Target, a bacterial acylphosphatase: MVSSTSTQKVQITVFGDVQAVGFRFTAIEVARGLGLTGWVRNNRDGSVQIVAEGQKEPLENLITWAKKGPPLARVDEIKTEWQEATGEFYEFQVSYQ

Starting design, an 84-residue minibinder: SERMKQLFKEIKEALRRHVKKALKEKGIKFSEEEIEKIVNLMMTKGPSQIVEELIKQGIVKKEDAEEMLKIFEEVDKEVQKELQ

Modelled complex:
Amino acid sequence: MVSSTSTQKVQITVFGDVQAVGFRFTAIEVARGLGLTGWVRNNRDGSVQIVAEGQKEPLENLITWAKKGPPLARVDEIKTEWQEATGEFYEFQVSYQ
Amino acid sequence: SERMKQLFKEIKEALRRHVKKALKEKGIKFSEEEIEKIVNLMMTKGPSQIVEELIKQGIVKKEDAEEMLKIFEEVDKEVQKELQ
């Protein structure tokens, strides 16, 4: 049976002690290693926002990683929102928007 | 993992360089021990939390909080640009 492949998009909002430089760079390394495109940024409310596009299983792996974060972070909660992919990204990077 | 350890080492070295550079440009003098404390805090906390902690420890005066916040925000951005 051939499974359908389709590009999907997820927004992940990460709450906790998460705004250190290492969180965002680790998120980039993980996302790039999973073949995902998109971006990560610190929000003004203290959370970190990740927007990623790619295949569903790699996106689910990114979500699983975000629930723990890197060794020096404390992740209290995440929120996920699945969206239709726009195809607008060709790399994964930090956003300062 | 070994890759994560190497990444964090690179982040810490970049933070140290950019913290020293930014403080020198502003004429702010901290001891090497205070700089290392700042760098270690930047490994785990965002700029506003770092300023709050340094005020609590008596390293930064409350009236200097806004200036220090801008410095740490700048360091954060410069390190991201360097390692991105």
């Amino acid at each position: 049976m051939v499974s359908s492949t389709s590009t999907q998009k997820v927004q992940i909002t990460v709450f906790g002690d998460v705004q250190a430089v290492g969180f965002r760079f680790t998120a980039i390394e993980v996302a790039r290693g999973l073949g995902l495109t998109g971006w990560v940024r610190n929000n003004r409310d203290g959370s970190v926002q990740i927007v990623a596009e790619g295949q569903k299983e790699p996106l689910e792996n990114l979500i699983t990683w975000a629930k723990k974060g890197p060794p020096l972070a404390r992740v209290d909660e995440i929120k996920t929102e699945w969206q239709e992919a726009t195809g607008e990204f060709y790399e994964f990077q930090v956003s300062y928007q | 993992s070994e890759r994560m350890k190497q990444l964090f080492k690179e982040i810490k070295e970049a933070l140290r360089r950019h913290v020293k550079k930014a403080l020198k440009e502003k004429g702010i003098k901290f001891s090497e021990e205070e700089i290392e404390k700042i760098v270690n805090l930047m490994m785990t906390k965002g700029p506003s939390q770092i300023v709050e902690e340094l005020i609590k420890q008596g390293i930064v005066k409350k009236e200097d909080a806004e200036e220090m916040l801008k410095i740490f925000e700048e360091v954060d951005k410069e390190v991201q640009k360097e390692l991105q």

The site centred on a target helix bearing Val21, Gly22, Arg24 and Phe25. Around it lay a loop carrying Pro70, Pro71 and Leu72, another carrying Val94 and Tyr96, and a strand carrying Asp17. The binder met this surface mainly through helices 1 and 4 and the end of helix 2.

Each variant was made from the baseline, the best design up to that point. All structures and outcomes were model predictions, and none was tested experimentally.

## Variant 1: L7D+L83R

Binder residues Leu7 in helix 1 and Leu83 in helix 4 both rested against target Phe25. The predicted affinity of L7D+L83R declined from the baseline. The binder could not be placed reliably, so its new contacts were unknown. Charged groups probably suited the aromatic ring less well than leucines did.

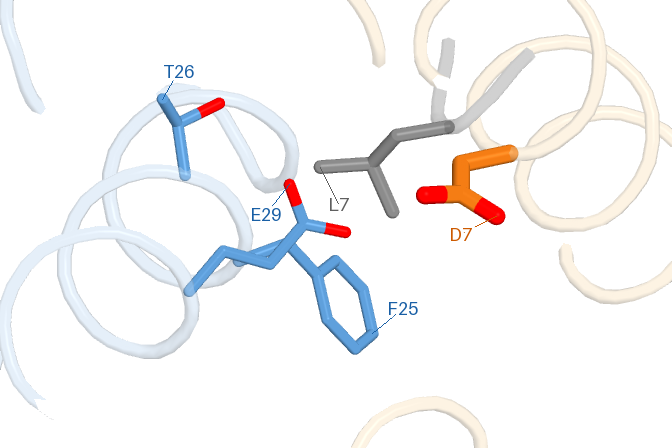
L7D beside target Phe25, Thr26 and Glu29, with the old side chain gray, the new one orange and target residues blue. Each close-up shows one of several predicted models, with close polar atoms joined by dashes; the discussion ignores those that don't recur across predictions.

## Variant 2: V79W+Q80E

In binder helix 4, Val79 grazed target Val21 and Phe25, while Gln80 hydrogen-bonded to target Arg24 and Tyr96 and lay against Phe25, Val94 and Tyr96. As a result of V79W+Q80E, predicted affinity decreased sharply. No dependable complex emerged. Tryptophan may have been too bulky, although this pair alone could not separate the two effects.

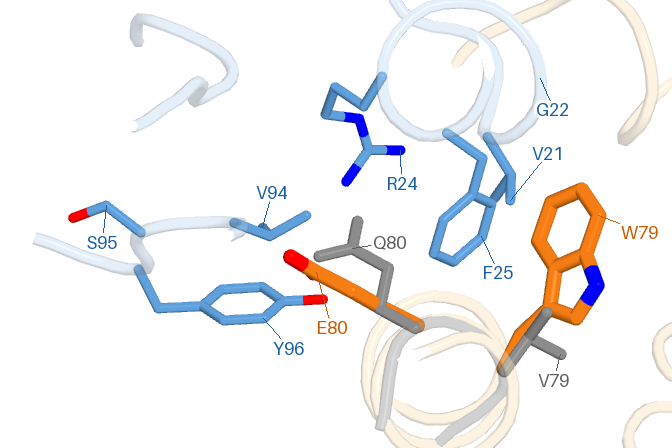
V79W+Q80E overlaid on the baseline pose, near target Val21, Arg24, Phe25 and Tyr96.

## Variant 3: L7Y+F8H

Binder Leu7 touched target Phe25, and its neighbour Phe8 nestled against target Gly22, Pro70, Pro71 and Leu72. When L7Y+F8H was tried, modelled binding dropped steeply. The binder's position became uncertain. Both substitutions added polar groups to largely nonpolar contacts, a plausible cause.

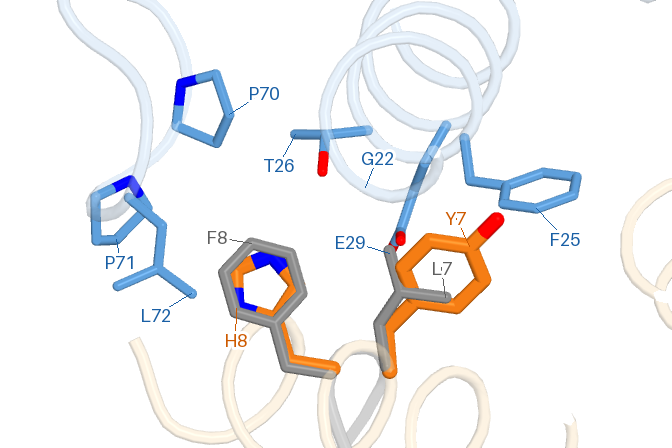
L7Y+F8H overlaid on the baseline pose, near target Gly22, Phe25, Pro71 and Leu72.

## Variant 4: L7K+D76L

Binder Leu7 lay against target Phe25, while Asp76 in helix 4 touched target Val21 and formed a salt bridge with Arg24. The affinity prediction for L7K+D76L was a large decline. No reliable contacts could be assigned. A charge beside the ring, the removal of the bridging carboxylate, or both could have been responsible.

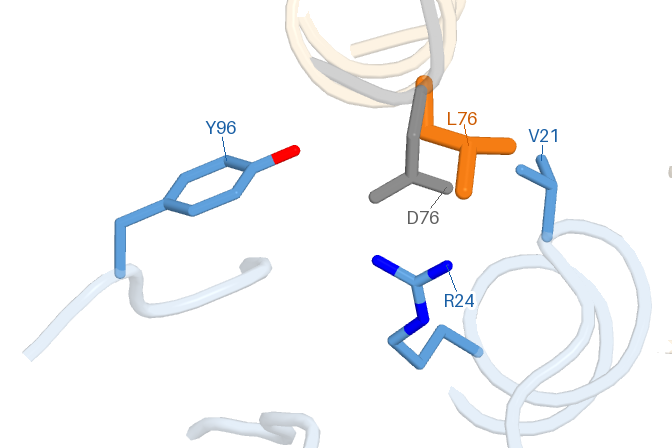
D76L overlaid on the baseline pose, near target Val21, Arg24 and Tyr96.

## Variant 5: R3K+Q80E

Arg3 in binder helix 1 formed a salt bridge with target Glu29, and binder Gln80 hydrogen-bonded to target Arg24 and Tyr96. With R3K+Q80E, predicted affinity held, and the baseline was retained.

Lys3 made no lasting contact, and binder Met43 lost its contact with target Leu72. Glu80, however, formed a salt bridge with target Arg24, kept the Tyr96 hydrogen bond and touched Val21, Phe25 and Val94. Gains and losses may have cancelled. The tolerance of Glu80 here cast suspicion on Trp79 in variant 2.

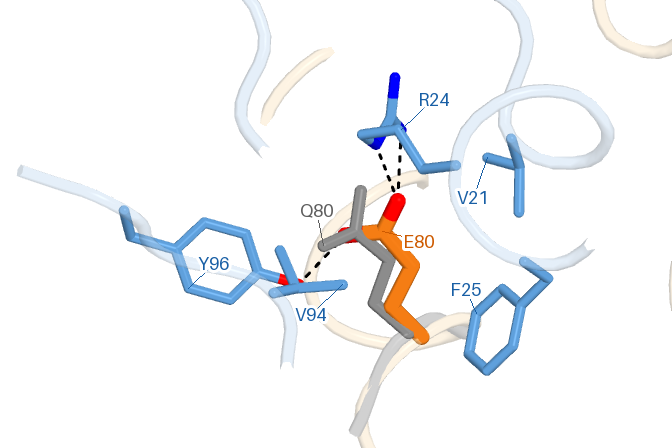
Q80E among target Val21, Arg24, Phe25, Val94 and Tyr96.

## Variant 6: T44V

Thr44 in binder helix 2 leaned on target Leu72. When T44V was tried, modelled binding held steady, and the substitution was not kept. Valine, similar in shape, made the same contact, suggesting that the threonine hydroxyl contributed little.

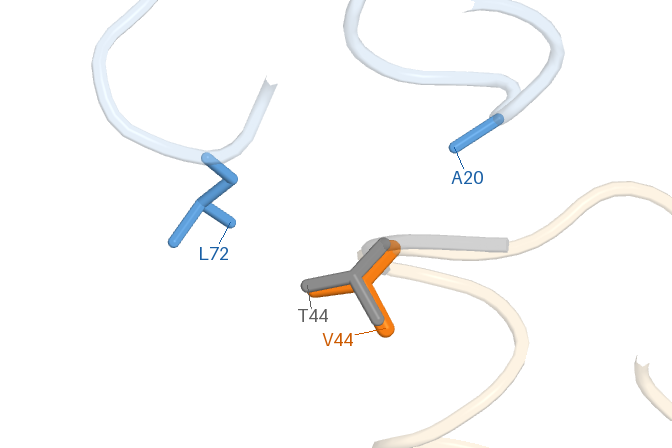
T44V beside target Ala20 and Leu72.

## Variant 7: M4V

Met4 in binder helix 1 contacted target Thr26. The predicted affinity of M4V showed no real departure from the baseline, which stayed in place. Val4 only brushed target Pro71, but binder Ile11 gained contact with target Val21, perhaps compensating for the shorter side chain.

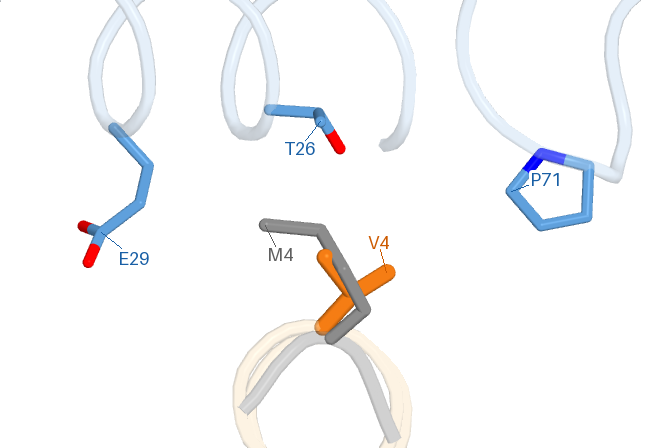
M4V near target Thr26, Glu29 and Pro71.

## Variant 8: K45E

Lys45, in a binder loop, formed a salt bridge with target Asp17. As a result of K45E, predicted affinity decreased. The bound arrangement was uncertain, but reversing the charge probably turned an attraction into a repulsion.

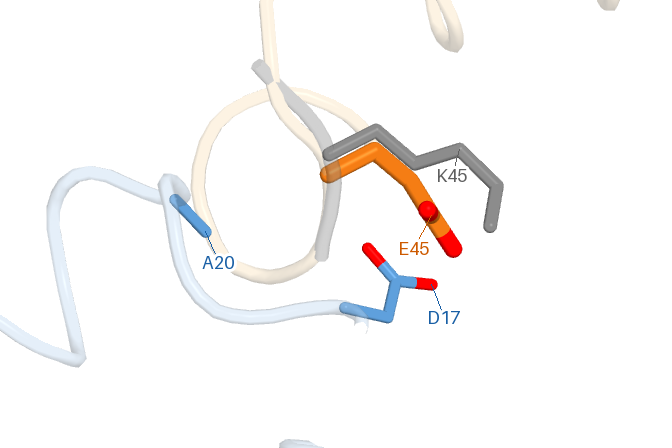
K45E near target Asp17 and Ala20.

## Variant 9: M43W+D76N

Met43 in binder helix 2 sat against target Leu72, and binder Asp76 touched target Val21 and paired with Arg24. When M43W+D76N was tried, modelled binding dropped greatly. No trustworthy placement was found. Asparagine lacked the charge for a salt bridge and tryptophan may have crowded Leu72, so either could have contributed.

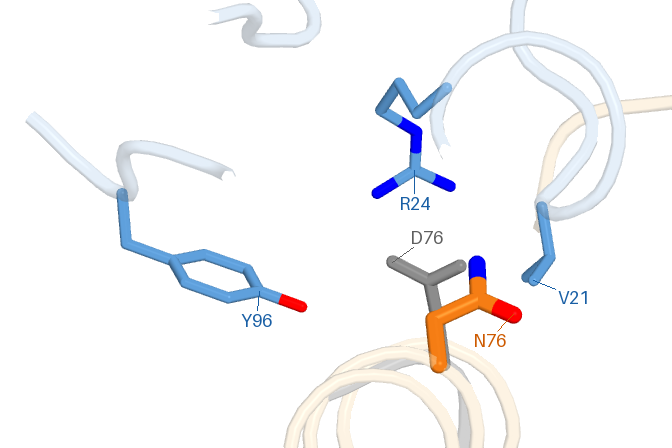
D76N overlaid on the baseline pose, near target Val21, Arg24 and Tyr96.

## Variant 10: L15R+L83V

Leu15 in binder helix 1 just reached target Val21, and binder Leu83 met target Phe25. The affinity prediction for L15R+L83V fell far below the baseline, still the starting design. The new contacts could not be resolved. Arginine may have been costly to bury, and valine may have been too short to reach the ring.

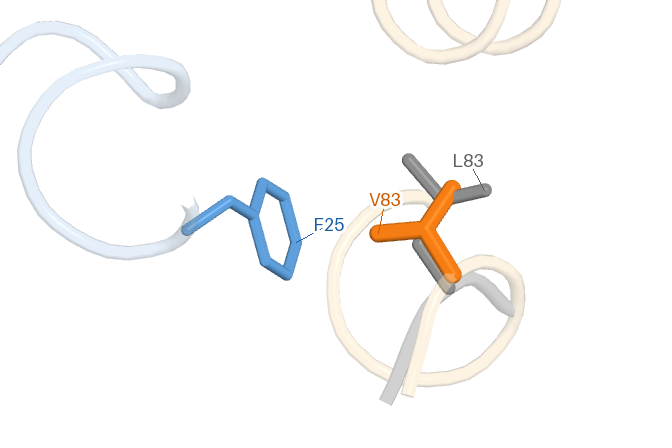
L83V overlaid on the baseline pose, beside target Phe25.

## Variant 11: Q80I

Binder Gln80 offered hydrogen bonds to target Arg24 and Tyr96 while lying against the nonpolar Phe25 and Val94. As a result of Q80I, predicted affinity increased greatly, and this variant became the baseline.

Ile80 gave up the hydrogen bonds and settled against target Val21 and Val94. Binder Leu15 and Val79 also closed onto target Val21, and binder Met4 onto target Pro71. Hydrogen bonds must repay the cost of removing water from polar groups, and here hydrophobic packing was apparently worth more.

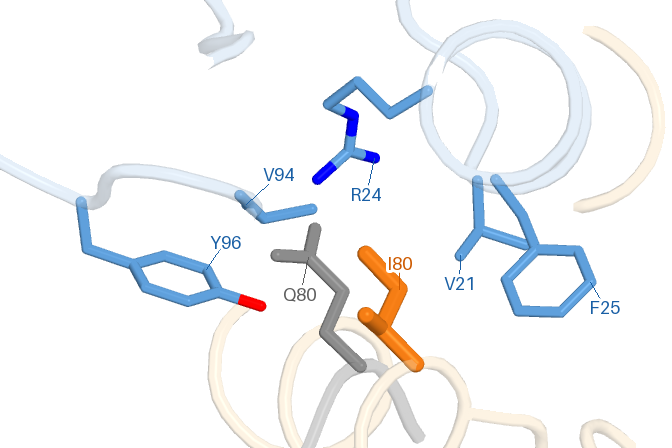
Q80I among target Val21, Arg24, Phe25, Val94 and Tyr96.

## Variant 12: M43V

In the new baseline, binder Met43 still contacted target Leu72. When M43V was tried, modelled binding dropped sharply. Val43 only skimmed target Ala20 and Leu72. Binder Met4 and Val79 lost their recent contacts, although Ile11, Thr44 and Asp76 gained others. The short, branched side chain probably left a gap and shifted the binder's seating.

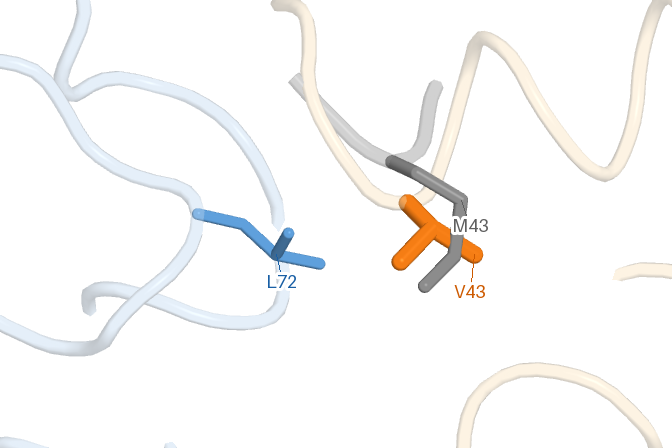
M43V beside target Leu72.

## Variant 13: M43L

Leucine replaced the same binder methionine next to target Leu72. The predicted affinity of M43L declined, though less than that of M43V. Leu43 likewise made only glancing contact with target Ala20 and Leu72. Hydrophobicity alone thus seemed insufficient, and methionine's reach and flexibility probably mattered.

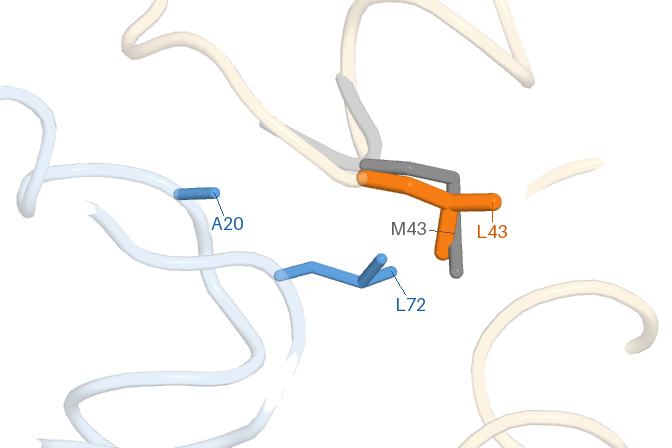
M43L beside target Ala20 and Leu72.

## Variant 14: R3Y+D76Q

Binder Arg3 and Asp76 formed salt bridges with target Glu29 and Arg24, respectively. As a result of R3Y+D76Q, predicted affinity decreased steeply. The binder had no well-defined position, and the lost charge pairing was a likely cause. Every variant lacking Asp76 had fared badly, but each carried a second substitution.

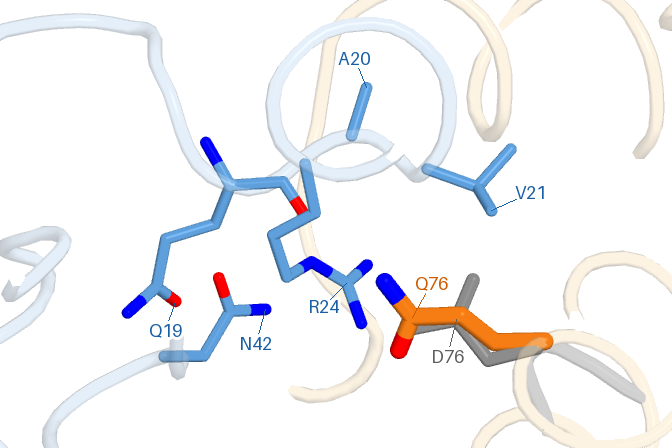
D76Q overlaid on the baseline pose, near target Val21, Arg24 and Asn42.

## Variant 15: R3Q+I80M

Binder Arg3 paired with target Glu29, and binder Ile80 touched target Val21 and Val94. When R3Q+I80M was tried, modelled binding rose, and both substitutions entered the baseline.

Gln3 had no persistent partner, and binder Leu15 lost its contact with target Val21. Met80 kept isoleucine's contacts and also reached target Arg24 and Phe25. This broader packing plausibly outweighed the lost salt bridge, although neither substitution was examined alone.

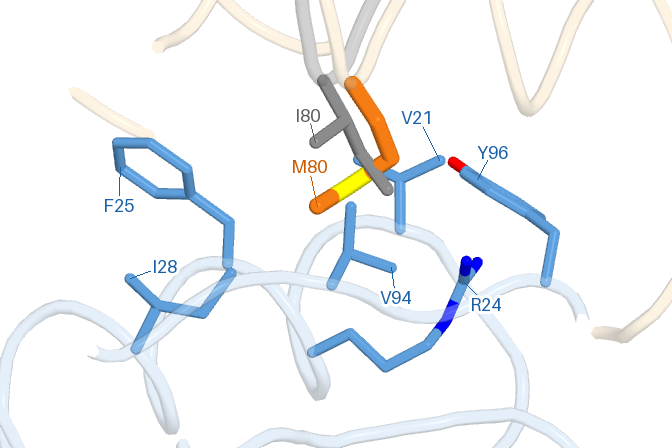
I80M among target Val21, Arg24, Phe25, Ile28, Val94 and Tyr96.

## Variant 16: F8L+G46E

Binder Phe8 fitted against target Gly22, Pro70, Pro71 and Leu72, while Gly46, in a binder loop, lightly touched target Gln19 and Ala20. The affinity prediction for F8L+G46E was a large decline. No convincing complex formed in the model. Leucine may have underfilled the ring's space, or glutamate may have strained or crowded the binder loop.

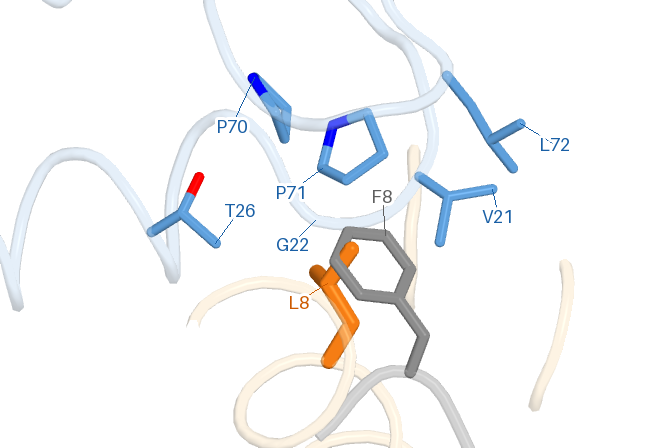
F8L near target Gly22, Pro70, Pro71 and Leu72.

## Variant 17: S48R+I55V

Neither Ser48 nor Ile55, both in binder helix 3, touched the target consistently. As a result of S48R+I55V, predicted affinity increased, and both were kept. Val55 still made no stable contact, and Arg48 lay near target Arg44, a like charge that would ordinarily repel it. The contacts did not explain the gain.

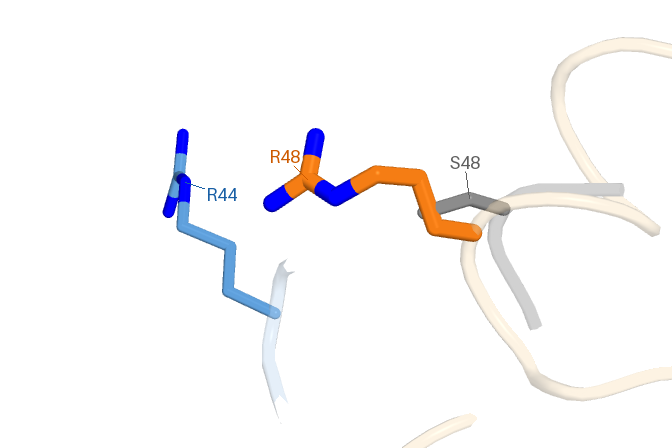
S48R near target Arg44.

## The resulting design

The best design carried R3Q+S48R+I55V+Q80M and was predicted to bind far better than the start, with a confidently modelled interface.

Final sequence: SEQMKQLFKEIKEALRRHVKKALKEKGIKFSEEEIEKIVNLMMTKGPRQIVEELVKQGIVKKEDAEEMLKIFEEVDKEVMKELQ

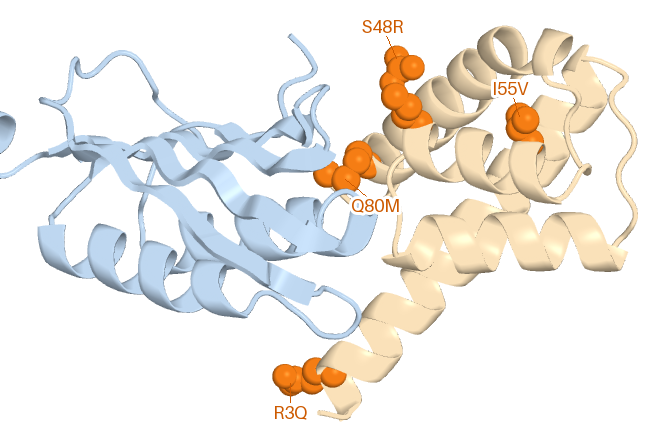
The whole final complex, with the target pale blue, the binder pale orange and side chains that differ from the start as orange spheres.

## What the target wanted from a binder

The predictions favored a hydrophobic centre over target Val21, Phe25 and Val94. Binder position 80 gave the clearest lesson: isoleucine surpassed glutamine, and methionine, introduced alongside Gln3, did better still. Binder Leu7, Val79 and Leu83 completed this patch, with Lys77 against target Tyr96 and Gln84 hydrogen-bonded to target Arg32. At the target's Pro70 to Leu72 loop, the favored designs kept an aromatic Phe8 and a long, flexible Met43.

They also retained complementary charges, with binder Lys45 facing target Asp17 and binder Asp76 facing target Arg24. The salt bridge from binder Arg3 appeared dispensable, and positions 4 and 44 tolerated valine.

The predictions argued directly against shortening binder Met43 or reversing the charge of Lys45. Less certainly, because the evidence came from paired substitutions, they argued against charges at binder positions 7, 15 and 83, tryptophan at 43 or 79, and replacement of Phe8, Gly46 or Asp76.